Minibinder designs against the Daci_1172 dioxygenase domain

The target is the Fe2OG dioxygenase domain of Daci_1172, a PKHD-type hydroxylase from Delftia acidovorans. Its site is a largely hydrophobic surface of strands and adjoining loops, with a few acidic residues nearby. All structures and binding effects described here are computed, and none has been measured.

Target sequence: KVLPPRFNRYEGGGTYGNHIDNAIFTIPGTAIKVRSDVSTTVFFSEPDEYEGGELIVEDTFGHQSVKLAAGDAIVYPGTSLHRVNPVTRGTRYASFFWTHS

Starting minibinder, 90 residues: ERFPFLILKLSDDDAPAKLKSALDPKLYDRLQEARRALRPIRDLIKSGDEDGLEFFQEAMQAFIEVILEIIEEHRGDGFVFREFRRRRRR

Co-folded model of the target and the binder:
Amino acid sequence: KVLPPRFNRYEGGGTYGNHIDNAIFTIPGTAIKVRSDVSTTVFFSEPDEYEGGELIVEDTFGHQSVKLAAGDAIVYPGTSLHRVNPVTRGTRYASFFWTHS
Amino acid sequence: ERFPFLILKLSDDDAPAKLKSALDPKLYDRLQEARRALRPIRDLIKSGDEDGLEFFQEAMQAFIEVILEIIEEHRGDGFVFREFRRRRRR
Repeated sequence: KVLPPRFNRYEGGGTYGNHIDNAIFTIPGTAIKVRSDVSTTVFFSEPDEYEGGELIVEDTFGHQSVKLAAGDAIVYPGTSLHRVNPVTRGTRYASFFWTHS
Repeated sequence: ERFPFLILKLSDDDAPAKLKSALDPKLYDRLQEARRALRPIRDLIKSGDEDGLEFFQEAMQAFIEVILEIIEEHRGDGFVFREFRRRRRR
């Protein structure tokens, strides 16, 4: 089972997101059957287009602050705690999706 | 090394080489093709183009399919991070 991907926009000194809540986006059932709980974030803004907005992924050994170039993605365990730091300047566009069995 | 999953960092000249060496070449090519399809998404959505949402859906589906295939191909390499020692029950 793949949850609909979300397209987020963050700007303006606090956290703010527009979501493309795409309930009609479904992967044909064959693709979901072997999934573990995996999260993916795709970055659409360049790091120098905004301040803040780091994706924080926590694991058992600490946390990782992630801010990748536009067009890059990070795939990480979906069971990790994760958050996005407030965007303090500029605009952050990103999308994330989560696969679940 | 702290992530049991693949990190698809394609921003640096070195990153493509590392990822390319870790993946089957055809799979790497499909990943790059899918990534390129995603690049215009921001501009399409920003412009308010209603076709941009449909294009986003199609491009993301293709990308998701490649990601899932990568995960399946590397299942034994650390993909099963949830089976690696559960430290504690709570």

The starting binder lays its N-terminal loop and strand along target residues D72 to P77. Its second helix faces target F44 and E49, and its third covers target F7, V42 and F97. Swaps always refer to the binder. Each design is built on, and compared with, the best so far, called the working design.

1. L6→Y, L8→M and L68→Q together are predicted to be neutral. In the starting binder, L6 grazes target V75, L8 pairs its backbone with target A73, and L68 rests on target T99. The variant cannot be placed reliably, so its contacts are unknown. The working design stands.

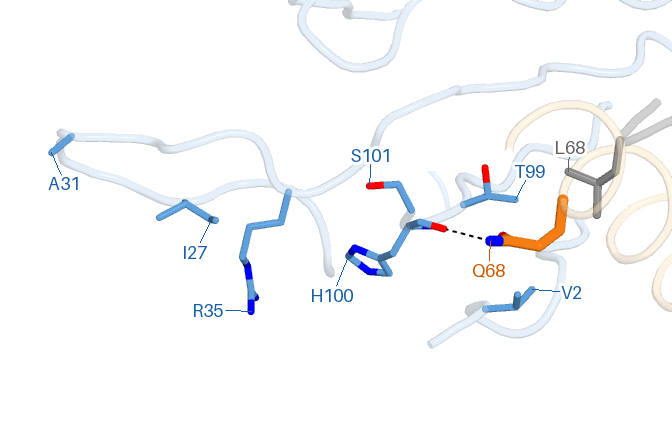
L68→Q near target T99, H100 and S101, with the old side chain gray, the new one orange and target residues blue. These views use one predicted model apiece and draw its polar contacts as dashes; some don't hold up in repeat predictions, and the text doesn't count them.

2. With F5→I, L8→T and F63→V, computed binding goes down. F5 lay against target Y76, F63 against target V42, A73 and F97, and L8 in the strand. Smaller side chains may cover those surfaces less well, but the variant's placement is too uncertain to tell. The swaps are dropped.

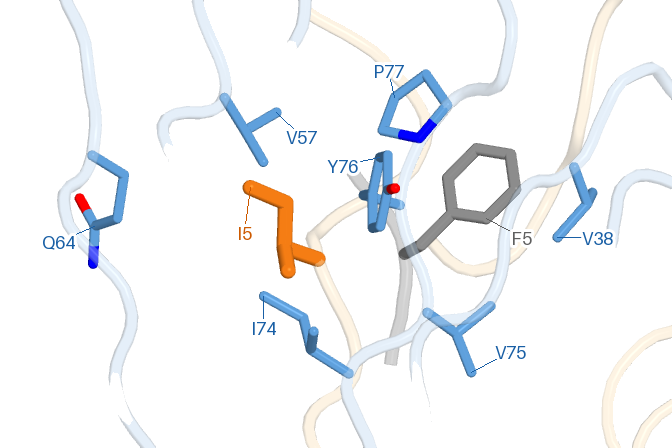
F5→I laid onto the earlier pose, near target I74, V75 and Y76.

3. R35→K, R42→K and I71→L leave predicted binding about level. The original residues meet target G71, F44/Y93 and V38 respectively, and R42 also forms a salt bridge with target E49. These conservative swaps yield no trustworthy pose and are not kept.

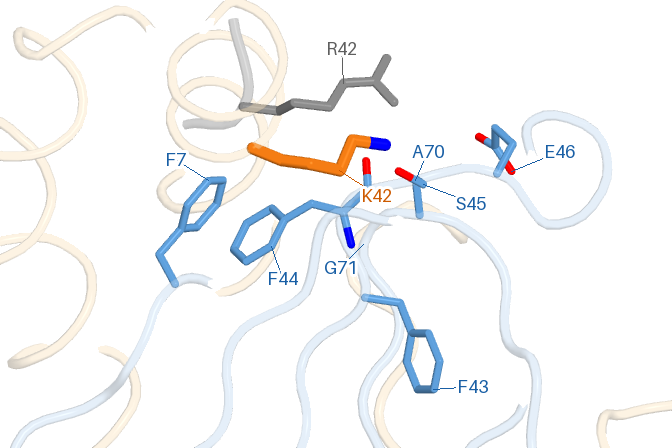
R42→K laid onto the earlier pose, near target F44, E46 and A70.

4. I7→P, L10→I and L68→Q give a far better predicted binder. The strand slides along the target: binder L8 now pairs its backbone with target V75, and I10 takes over target A73. Binder L6 gains target Y76 and P77, while P7 retains target I74. Q68 hydrogen-bonds to the backbone of target H100, which a leucine side chain cannot do. Proline may steady the new strand alignment, though no swap is isolated. This becomes the working design.

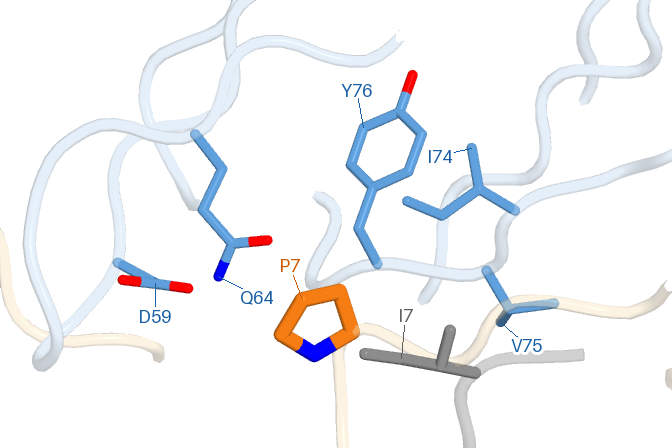
I7→P near target D59, I74 and Y76, with the old binder laid onto the new pose.

5. F56→S, F81→M and F84→K make little difference to the score. F56 covered target P5, F7, F44 and S95, whereas serine only brushes F7. Binder I45 and M60 gain contacts with nearby target aromatics, perhaps compensating. Positions 81 and 84 have no lasting contact either way. Nothing is carried forward.

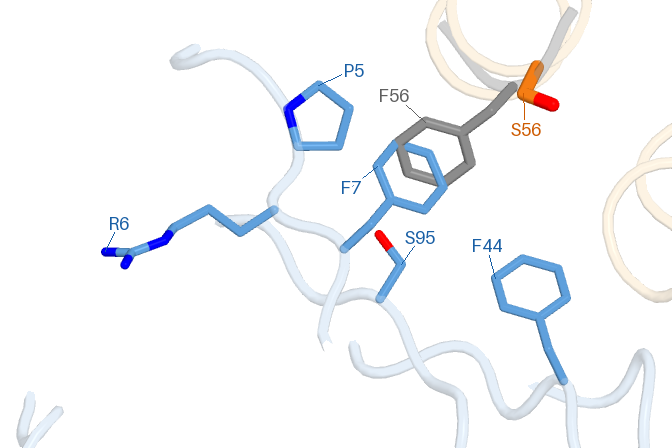
F56→S among target P5, F7, F44 and S95.

6. The design with L6→V, I10→K and F81→L underperforms in silico. L6 packed against target V38, V75, Y76 and P77; valine instead makes a backbone pairing with V75, which binder L8 loses. K10 gives up the pairing with target A73, and position 81 stays off the interface. The displaced strand is a likely cause, and the swaps are discarded.

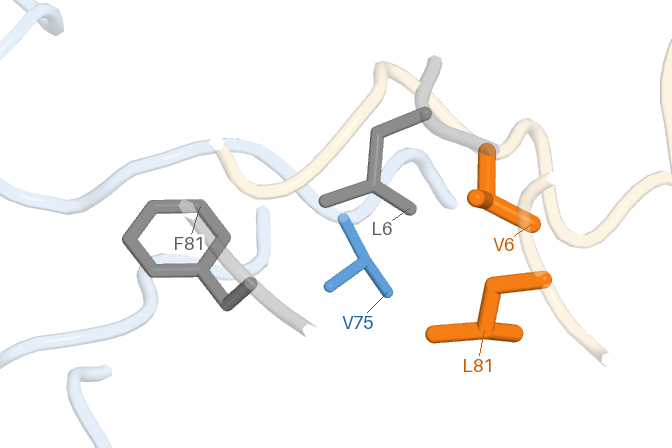
L6→V and F81→L, with target V75 drawn and the old binder laid onto the new pose.

7. K9→E, R42→A and I45→K are predicted to be deleterious. Alanine still touches target F44 but loses arginine's hydrogen bond to that backbone and its salt bridge with target E49. E9 trades target L68 for I74, and K45 puts a charge beside target F7 and Y93. The pose shifts, and any of the three could contribute. None is kept.

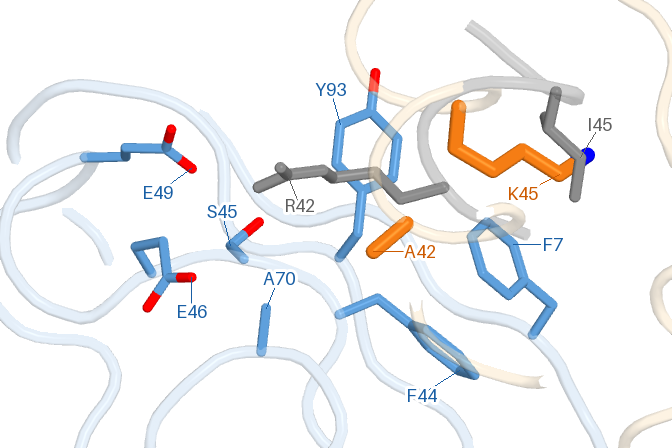
R42→A and I45→K near target F7, F44, E49 and Y93.

8. R42→Q, R85→E and R86→F make the design inferior by the score. Like alanine, Q42 retains only the packing on target F44, and the pose moves. E85 skims target H63, and F86 makes no regular contact. The shared loss suggests that position 42 benefits from a polar link to the target. The working design is unchanged.

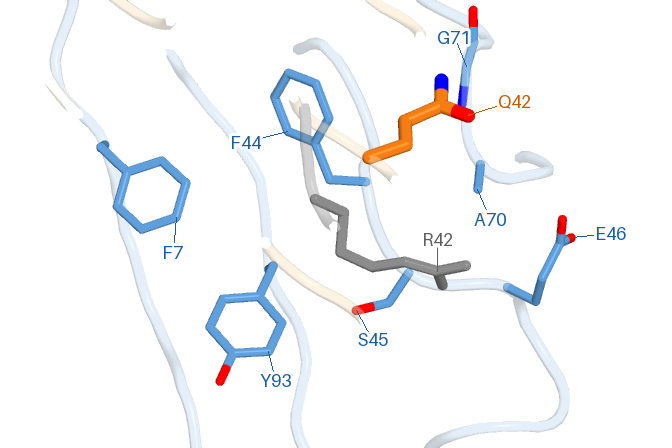
R42→Q near target F44, E46 and Y93.

9. G52→F and I64→Q raise computed binding. F52 supplies a ring against target F7, where glycine made no steady contact. Q64 loses isoleucine's contact with target V2 but keeps P5 and F97, and its amide hydrogen-bonds to the backbones of target L3 and W98. Binder R42 and K46 now form salt bridges with target E46 and E49 respectively. Either swap could explain the gain, and both are carried forward.

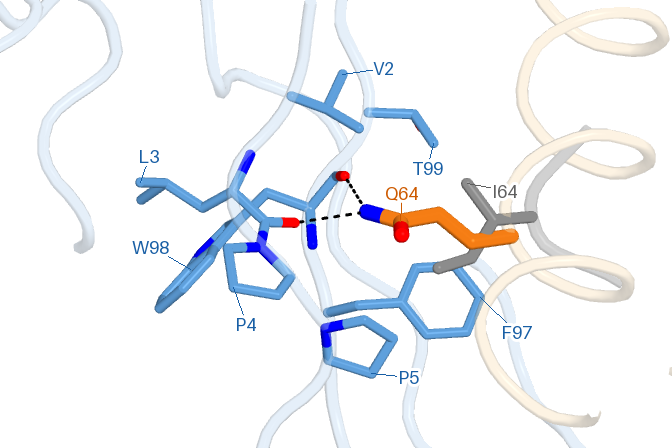
I64→Q among target L3, P5, F97 and W98.

10. With L8→M, R42→K and F56→H, the design outperforms the working design in silico. M8 keeps the backbone pairing with target V75 and adds side-chain packing there. K42 preserves the salt bridge to target E46 with less packing than arginine. H56 still fits against target F7, F44 and S95, and adds a hydrogen bond to S95, so a polar ring appears to suit this spot. All three are adopted.

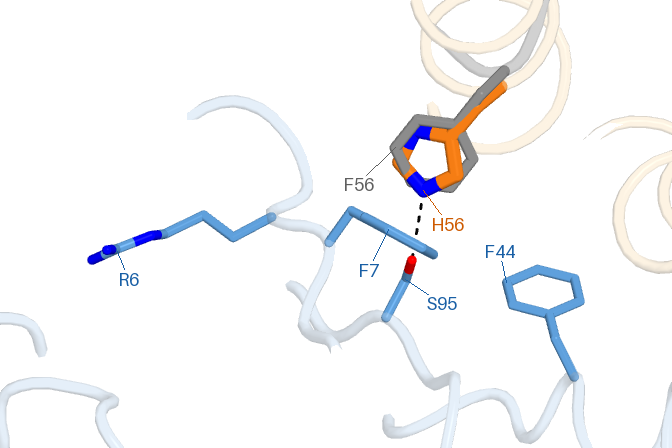
F56→H beside target F7, F44 and S95.

11. For R35→M and K42→H, the predicted effect is neutral. Methionine packs against target D72, which arginine only grazed. Histidine exchanges the salt bridge with target E46 for a hydrogen bond to target E49 and packing on F44 and A70, plausibly an even trade. The working design stays.

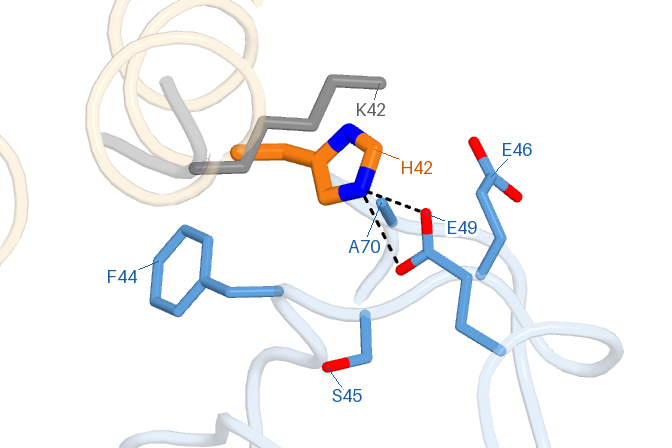
K42→H near target F44, E46, E49 and A70.

12. R35→M, R39→K and Q57→D produce a design that is superior by the score. M35 now lies against both target D72 and A73. K39, like the arginine, has no steady contact, and D57 loses glutamine's hydrogen bond to the backbone of target P5. Binder P7 gains target V57, and binder F63 gains target T40. Closer packing may help, but R35→M brought no net gain in design 11, so the credit is uncertain. This is the new working design.

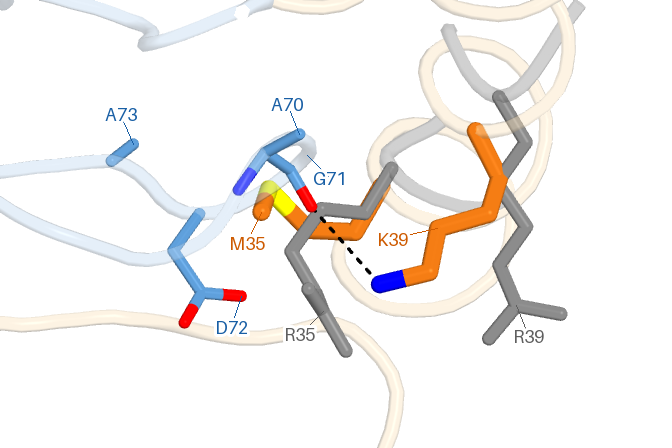
R35→M and R39→K near target G71, D72 and A73.

13. Computed binding falls sharply with I41→V and K46→A. Valine still touches target F44, but alanine cannot keep the salt bridge to target E49. The pose shifts, and binder L6 leaves target V38, V75 and Y76. The lost charge pair may matter, though the smaller residue at 41 could too. Both swaps are dropped.

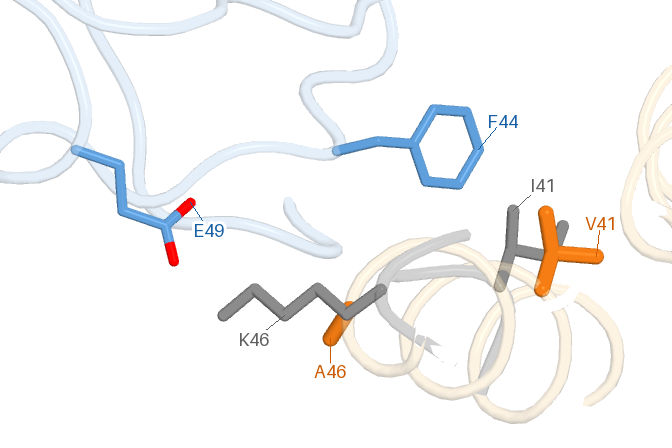
I41→V and K46→A beside target F44 and E49.

14. R2→M, I45→A and R88→K give a much poorer predicted binder. A45 retains target F7 and Y93 but no longer reaches F44. M2 finds target F61, while position 88 stays clear of the target. As the pose moves, binder F3 and P7 lose packing. Either a thinner hydrophobic contact or the repositioned N-terminus could be responsible, and the design is set aside.

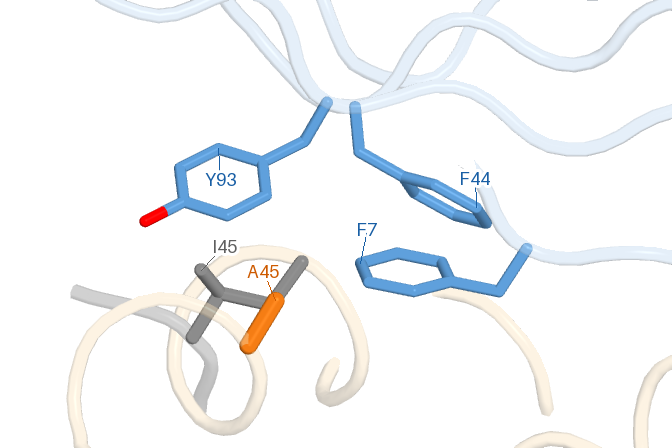
I45→A among target F7, F44 and Y93.

15. K9→I and K42→H leave computed binding essentially unchanged. Isoleucine touches target L68 and I74 just as lysine did, suggesting that the charge at 9 is dispensable. Histidine again replaces the salt bridge to target E46 with a hydrogen bond to E49 and broader packing. Neither swap is retained.

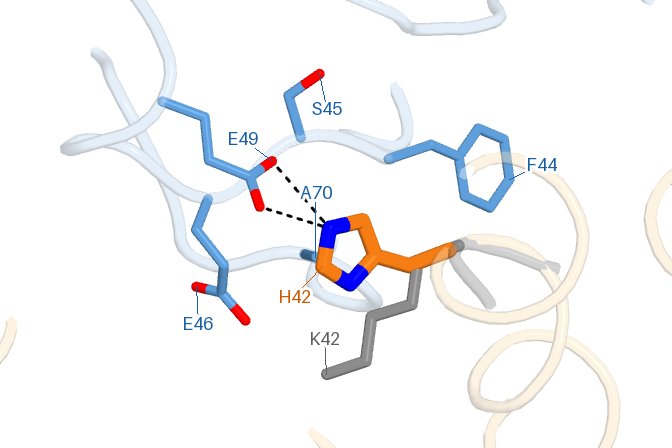
K42→H beside target F44, E46 and E49.

16. The design carrying M8→L, F79→R and R88→L underperforms in silico. Residue 8 slips from target V75 back to A73, and binder L6 loses its packing on target V38, Y76 and P77. Positions 79 and 88 make no steady contact. Leucine paired with V75 in design 4, so it does not by itself explain the slip. The working design holds.

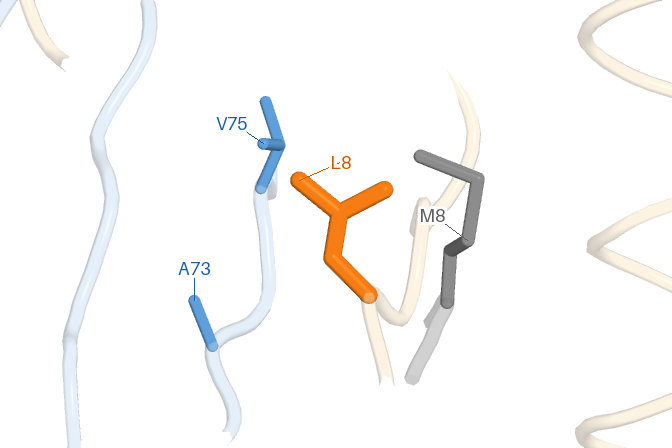
M8→L near target A73 and V75, with the old binder laid onto the new pose.

17. L6→I, D12→E and I41→E are predicted to be strongly deleterious. In a shifted pose, residue 6 leaves target V38, V75, Y76 and P77 for F61. E41 loses isoleucine's contact with target F44, an aromatic surface ill suited to a carboxylate. E12 only brushes target D72, where D12 placed a like charge close by. The two lost hydrophobic contacts probably dominate, and the swaps are discarded.

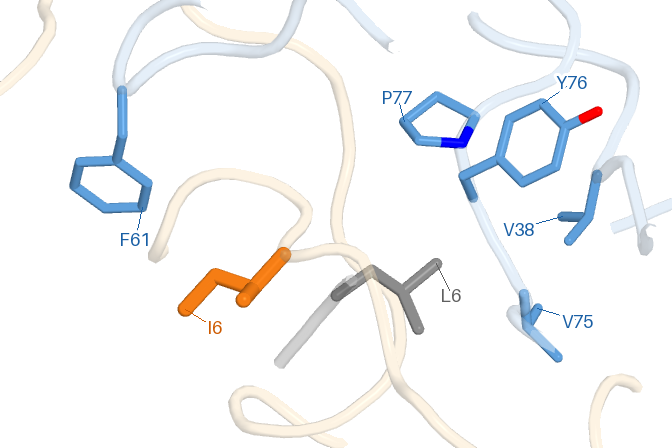
L6→I with target V38, F61, V75, Y76 and P77.

18. F3→D, M8→F and R88→M lower computed binding. Aspartate gives up the ring's contacts with target V38 and S101. F8 keeps the backbone pairing with target V75 but not methionine's packing, and M88 scarcely reaches target Q64. Binder L6 also loses much of its packing, suggesting a loosened N-terminal segment. None is carried forward.

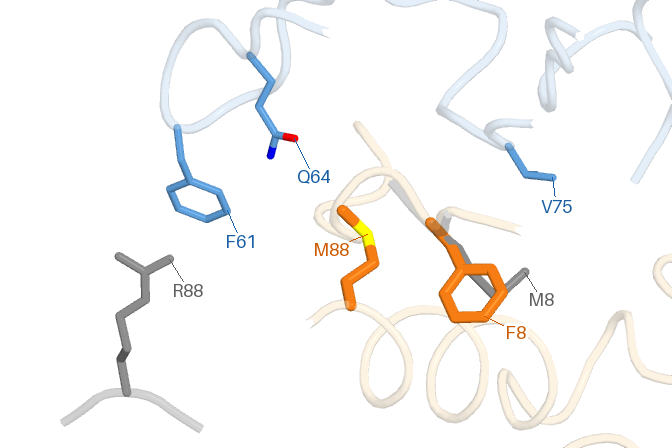
M8→F and R88→M with target F61, Q64 and V75.

19. With M8→F, K42→Y and Q64→L, the design is far inferior by the score. Tyrosine lacks the charge that paired with target E46, leucine cannot make glutamine's hydrogen bonds to target L3 and W98, and phenylalanine replaces the methionine packed on target V75. No reliable pose emerges, so these explanations remain chemical inference. The swaps are dropped.

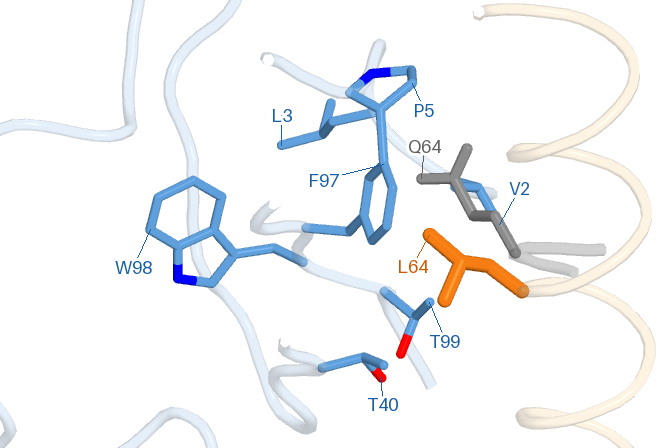
Q64→L near target L3, P5, F97 and W98.

The best overall is design 12, a far better predicted binder than the start, with a confidently modelled interface. It carries I7→P, L8→M, L10→I, R35→M, R39→K, R42→K, G52→F, F56→H, Q57→D, I64→Q and L68→Q.

Final sequence: ERFPFLPMKISDDDAPAKLKSALDPKLYDRLQEAMRALKPIKDLIKSGDEDFLEFHDEAMQAFQEVIQEIIEEHRGDGFVFREFRRRRRR

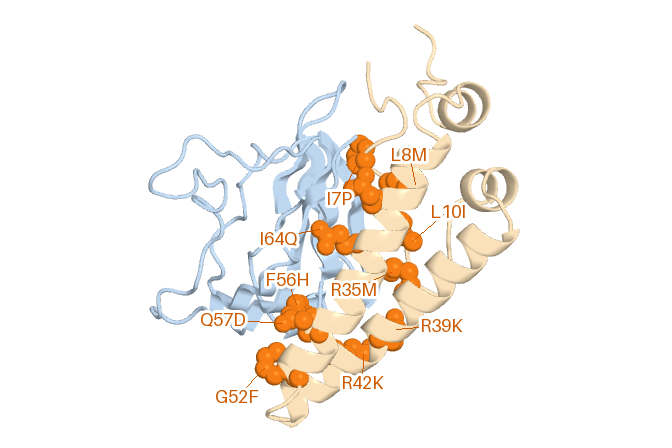
The final complex, with the target pale blue, the binder pale orange and side chains that differ from the start as orange spheres.

Every design changes several residues, so preferences at single positions are inferences. The predictions favor a binder strand that pairs residue 8 with target V75 and residue 10 with target A73, using methionine and isoleucine. Just before it, F3, L6 and P7 provide hydrophobic cover for target V38 and I74 to P77.

On the helices, the predictions favor substantial nonpolar side chains at binder 41, 45 and 52 against target F44 and F7, with M60 and F63 over target V42 and F97, and M35 beside target A73. Polar groups fit where they have partners: binder H56 with target S95, Q64 and Q68 with exposed target backbone, and K42 and K46 with target E46 and E49. Histidine also appears tolerated at 42.

The changes to avoid are those that accompany poorer predicted binding: β-branched residues at binder 6, phenylalanine at 8, acidic residues at 3 or 41, smaller side chains at 41 or 45, loss of the polar links at 42, 46 or 64, and swaps that pull the strand out of register.